# Tuning an antibody Fv against a Bacillales PRD domain-containing protein

The target, a PRD domain-containing protein from Bacillales (residues unprefixed): MDTLLERLEILEKSNVITENAKAICSKVIEQFVDEENASRYSMLITHLAMAVTRIERNETVYSPPDIIMNEVYLSSHFPAAVEKVAMIEKWMNGNFPEEERKFLYMHFVNVLSKP

The starting Fv (heavy chain H: and light chain L:, each numbered sequentially): VH: QVQLQQSGADLVRPGASVKLSCTASGFPFTGSMMHWVKQRPEQGLEWIGRISVGDSDTKYAPKFQDKATLTADTSSNTAYLQLSSLTSEDTAVYYCGRGSFISSWGQGTTLTVSS VL: DIVMTQSQKLMSTSVGDRVSITCKASQIINSGLAWYQQKPGQSPKPLIYLASRRHTGVPDRFTGSGSGTDFTLTINNVQSDDLADYFCLQTLTYPRTFGAGTKLELK

Every structure and change in binding described here is a prediction, not a measurement.

## 1. L:Y94Q

What happens when glutamine replaces the CDR-L3 tyrosine L:Y94? Predicted binding is weaker, so the tyrosine stays. It hydrogen-bonds to the target's D34 and rests against E36, whereas the mutant cannot be placed reliably on the target. Glutamine probably lacks the reach and flat surface that suit this acidic loop.

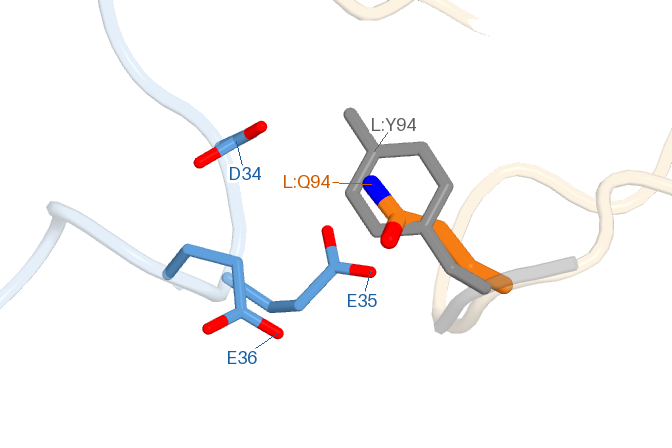
L:Y94Q beside D34, E35 and E36, with the old side chain gray, the new one orange and the target's residues blue. Only one of the repeated predictions is pictured each time, with dashes for its possible hydrogen bonds; the discussion ignores those that don't recur across predictions.

## 2. H:P28F

How does phenylalanine fare in place of H:P28 in CDR-H1? It is predicted to diminish binding greatly, and is dropped. The proline nestles against the target's helical residues F32, E83, K84 and M87. The mutant has no dependable bound structure, but a large aromatic ring may simply not fit there.

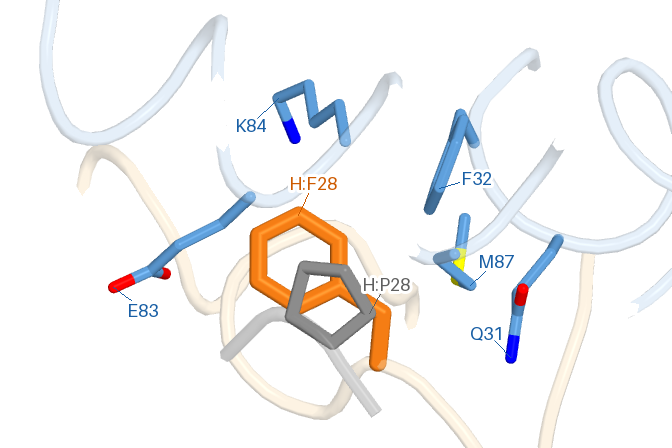
H:P28F with the target's Q31, F32, E83, K84 and M87.

## 3. H:P28N, H:S56G and L:S31N

What if H:P28 becomes asparagine, alongside H:S56G in CDR-H2 and L:S31N in CDR-L1? Predicted binding is much weaker, and the starting design stands. Beforehand, H:S56 makes no lasting contact and L:S31 only grazes D2. Afterward, the binding geometry is uncertain. Losing the proline's compact, nonpolar ring would explain both this result and the previous one, though the three mutations are not separated.

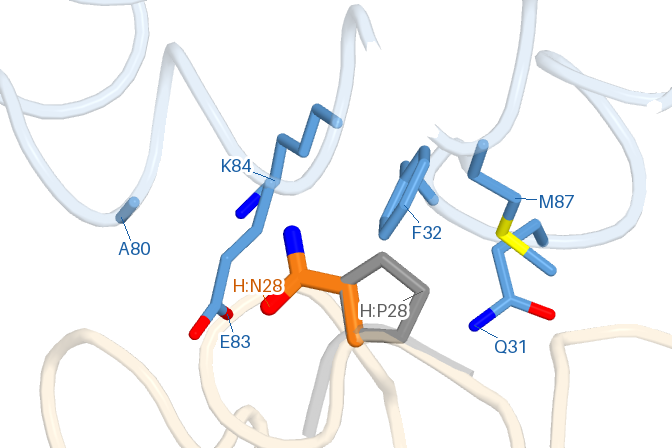
H:P28N, laid onto the earlier design's pose, with the target's Q31, F32, A80, E83, K84 and M87.

## 4. L:T93E

What does a glutamate do in place of L:T93 in CDR-L3? It is predicted to boost binding, making this the best design so far. The threonine has no regular partner, and the glutamate only brushes E35, a like charge, so direct contact does not explain the gain. The benefit may be indirect: L:Y94 adds a backbone hydrogen bond to E35, and H:D55 forms a salt bridge with R40.

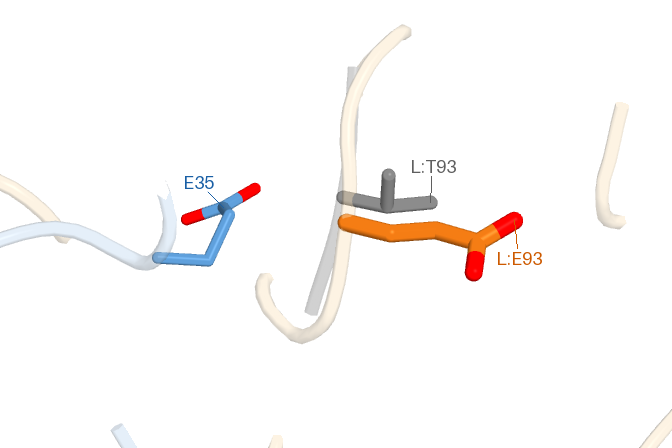
L:T93E near the target's E35.

## 5. H:R98N

How does binding respond when H:R98 in CDR-H3 shortens to asparagine? Predicted binding is much stronger, and the mutation is carried forward. Arginine both hydrogen-bonds to Q31 and leans on it. Asparagine keeps just the bond, and H:S100 loses its packing against D34. These contacts do not account for the gain, though a small neutral amide may be easier to bury than a long charged side chain.

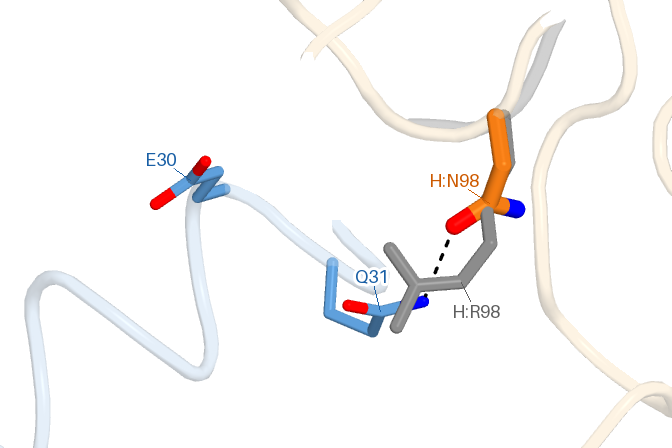
H:R98N with the target's Q31.

## 6. H:F101G

What follows from replacing H:F101 in CDR-H3 with glycine? Predicted binding is about the same, so the best design so far keeps phenylalanine. Packing against E30 gives way to a backbone-to-backbone hydrogen bond with that residue. H:S100 gains a backbone bond to Q31, H:S103 switches its bond from E30 to Q31, and H:G31 takes over the K84 bond from H:T30, while H:P28 leaves the target's F32. The gains and losses appear to cancel.

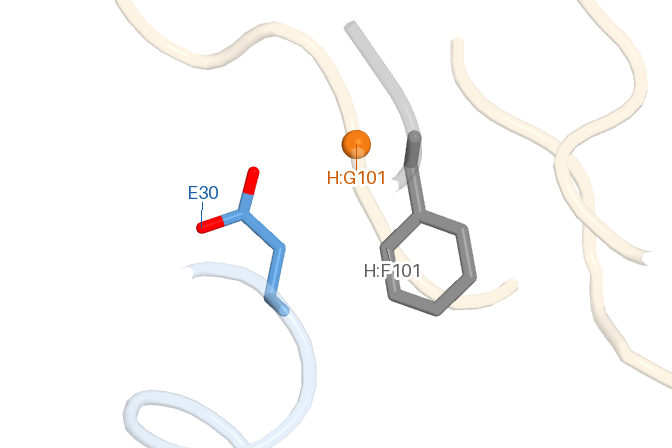
H:F101G with the target's E30.

## 7. L:N30G

And what about glycine in place of L:N30 in CDR-L1? This is predicted to diminish binding and is set aside. The asparagine lies against D2 and hydrogen-bonds to it, while glycine makes no consistent contact. In this setting, the amide seems to help hold the target's N-terminal helix.

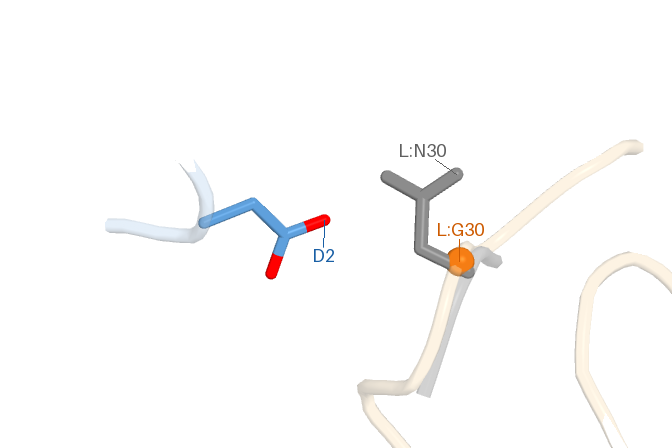
L:N30G with the target's D2.

## 8. H:G31L and L:G32F

What if two glycines gain side chains, through H:G31L in CDR-H1 and L:G32F in CDR-L1? Predicted binding is far weaker, and the pair is not adopted. The glycines make little or no contact, whereas H:L31 meets the target's F32, K84, F108 and L112, and L:F32 covers M1, D2 and L5. However, H:T30 loses its packing against A80 and its backbone bond to K84. The added bulk may disturb the fit, though neither mutation can be blamed alone.

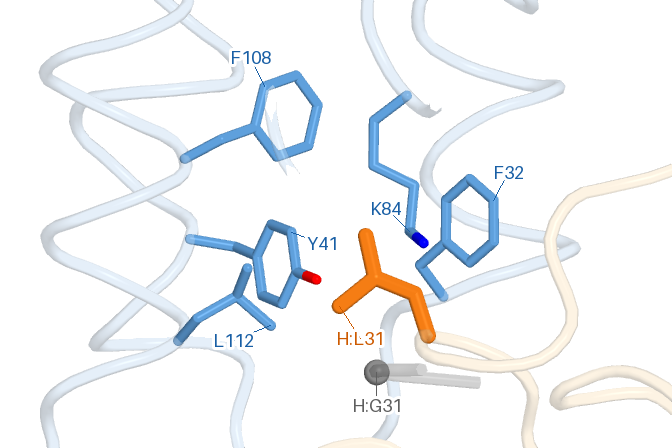
H:G31L with the target's F32, Y41, K84, F108 and L112.

## 9. H:F101G, L:G32F and L:L92N

How do H:F101G and L:G32F fare together, with L:L92N added in CDR-L3? The trio is predicted to boost binding, and all three join the best design so far. H:G101 again trades packing for a backbone bond to E30, and H:S100 and H:S103 bond to Q31. L:F32 lays its ring against M1, D2 and L5, while L:N92, like the leucine before it, hardly reaches the target. L:R53 loses its salt bridge with E9.

Since H:F101G alone is neutral, the gain seems to need at least one light-chain mutation. An aromatic ring against the nonpolar M1 and L5 is a plausible contributor.

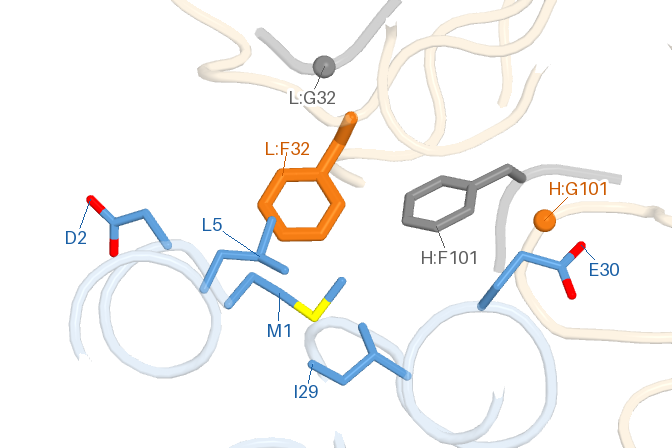
L:G32F and H:F101G with the target's M1, D2, L5, I29 and E30.

## 10. H:S32V and L:Y94N

What comes of pairing H:S32V in CDR-H1 with L:Y94N? Predicted binding is weaker, so neither is kept. H:S32 and H:V32 both merely skim K84. L:N94 retains the backbone bond to E35 but gives up the tyrosine's bond to D34 and its packing along D34, E35 and E36. The H:K59 salt bridge with E36 and the H:M33 contact with D34 also go. Together with design 1, this points to the lost tyrosine as the likelier cause.

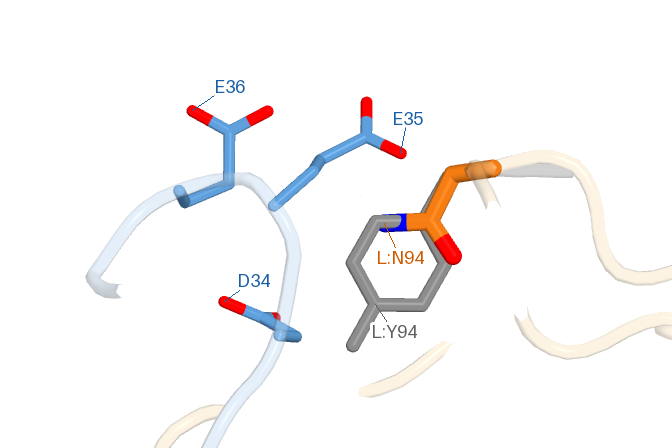
L:Y94N with the target's D34, E35 and E36.

## 11. H:I102H

What is the effect of histidine in place of H:I102 in CDR-H3? It is predicted to diminish binding sharply, and isoleucine stays. Both residues only graze E30, so their own contacts offer no explanation. Elsewhere, L:E93 loses a backbone bond to E35 and L:Y94 lifts off E36. Perhaps the hydrophobic isoleucine supports the binding loops from within.

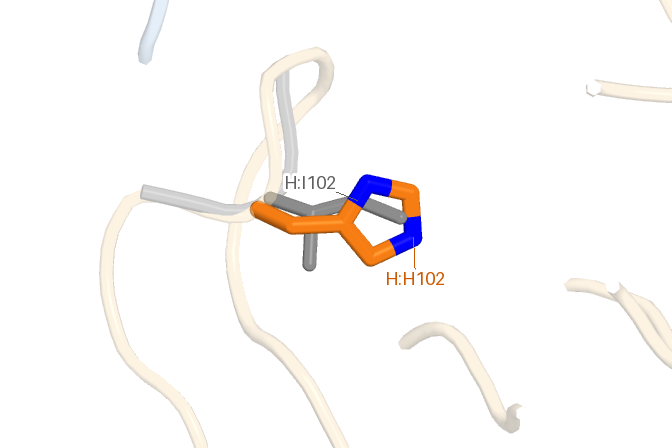
H:I102H, with no target residue close enough to be drawn.

## 12. H:D57N

Does it matter if H:D57 in CDR-H2 becomes an uncharged asparagine? Predicted binding is essentially unchanged, and aspartate remains. It has no persistent contact, and asparagine only just reaches E36, so the position seems too peripheral for this charge to count.

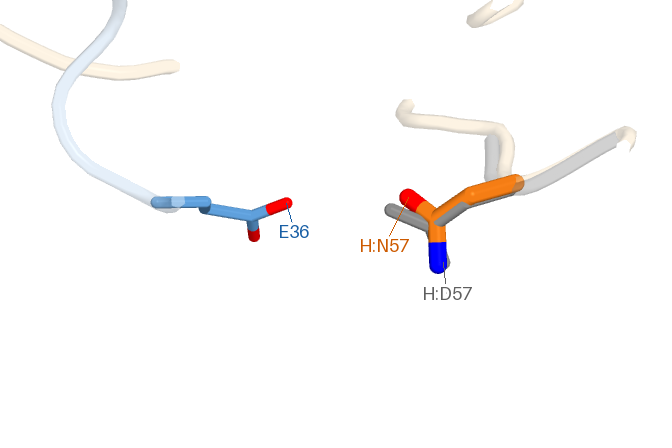
H:D57N near the target's E36.

## 13. H:G101N and L:F32V

What if H:G101 grows to asparagine while L:F32 shrinks to valine? Predicted binding is much weaker, and both mutations are discarded. H:N101 keeps the backbone bond to E30 and adds packing there, but valine scarcely reaches M1 and L5 and loses D2. A new salt bridge between L:R96 and E35 apparently cannot compensate. The missing ring is a likely cause, although CDR-H3 may also miss glycine's flexibility.

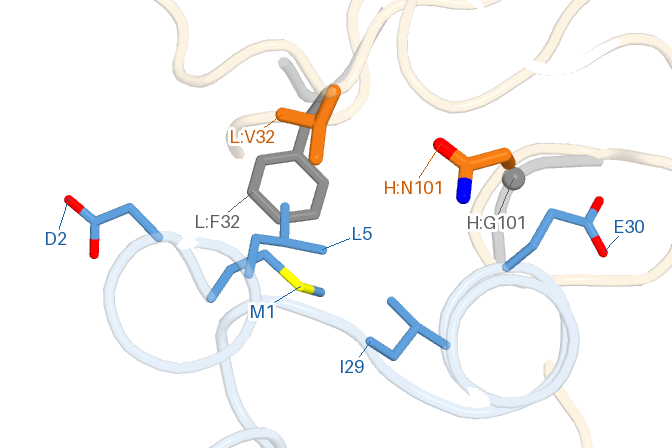
L:F32V and H:G101N with the target's M1, D2, L5, I29 and E30.

## 14. H:G101F and L:R96Y

How does a return to phenylalanine, H:G101F, combine with L:R96Y in CDR-L3? The pair is predicted to diminish binding greatly, leaving the best design so far as it is. Before the change, H:G101 bonds to the E30 backbone and L:R96 sits at the edge of D34. The mutant has no trustworthy placement. Two extra rings may crowd the interface, or the acidic loop may favor a nearby positive charge.

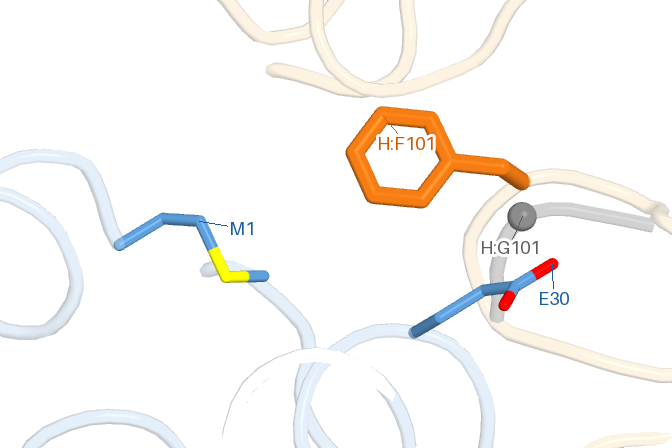
H:G101F with the target's M1 and E30.

## 15. H:G31L and L:N30G

What happens when H:G31L and L:N30G are now made together? Predicted binding is stronger, and both are kept. H:L31 exchanges glycine's backbone bond to K84 for packing against A80, E83 and K84, a different seat from the one in design 8. H:P28 yields E83 and K84, H:F27 settles against the target's Q31 and F32, and H:D55 forms a salt bridge with K114.

L:G30 gives up most of the contact with D2, which may cost less than in design 7 now that L:F32 covers that residue. Neither mutation is isolated here, but their effects appear to depend on their surroundings.

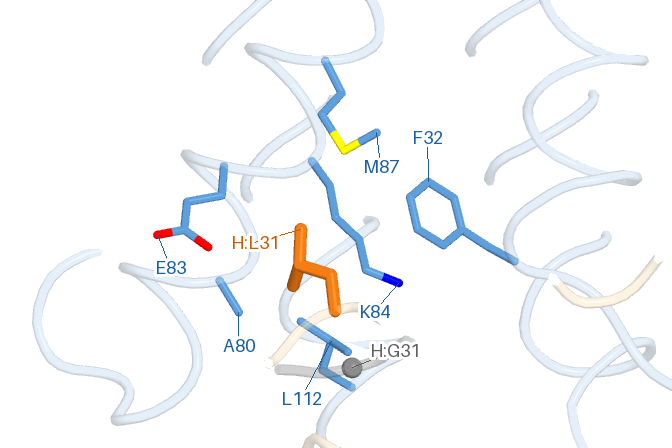
H:G31L with the target's F32, A80, E83, K84, M87 and L112.

## The resulting design and what the target favors

Design 15 is the best overall, with predicted binding far stronger than at the start. It carries H:G31L, H:R98N, H:F101G, L:N30G, L:G32F, L:L92N and L:T93E.

Its sequence: VH: QVQLQQSGADLVRPGASVKLSCTASGFPFTLSMMHWVKQRPEQGLEWIGRISVGDSDTKYAPKFQDKATLTADTSSNTAYLQLSSLTSEDTAVYYCGNGSGISSWGQGTTLTVSS VL: DIVMTQSQKLMSTSVGDRVSITCKASQIIGSFLAWYQQKPGQSPKPLIYLASRRHTGVPDRFTGSGSGTDFTLTINNVQSDDLADYFCLQTNEYPRTFGAGTKLELK

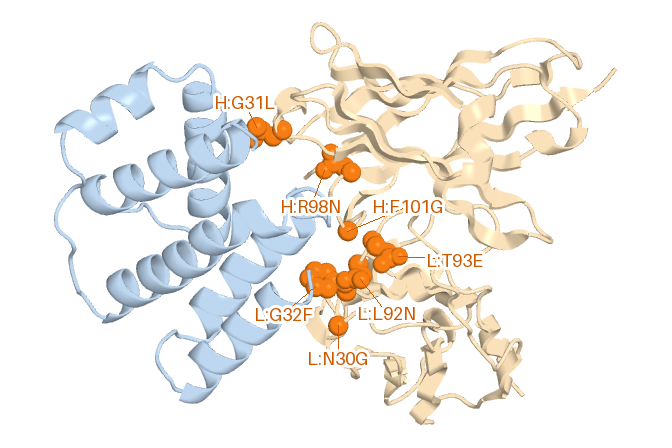
The whole final complex, with the target pale blue, the binder pale orange and the side chains that differ from the start as orange spheres.

Against the target's helices, the predictions favor nonpolar side chains of fitting size. H:F27, H:P28 and H:L31 cover the patch around F32, A80, K84 and M87, while aromatic L:F32 and neighboring L:L50 cover M1, L5 and I29. At E30 and Q31, they favor small residues that hydrogen-bond: the amide of H:N98 and the backbones of H:S100 and H:G101. Along the acidic loop from D34 to E36, they favor the ring and hydroxyl of L:Y94, with positively charged H:R50 and H:K59 supplying salt bridges.

The predictions argue against replacing H:P28 or L:Y94, putting histidine at H:I102 and, less certainly, shrinking L:F32 or adding rings at H:G101 and L:R96 together. They also favor judging mutations in context, since extra contacts alone do not ensure stronger predicted binding.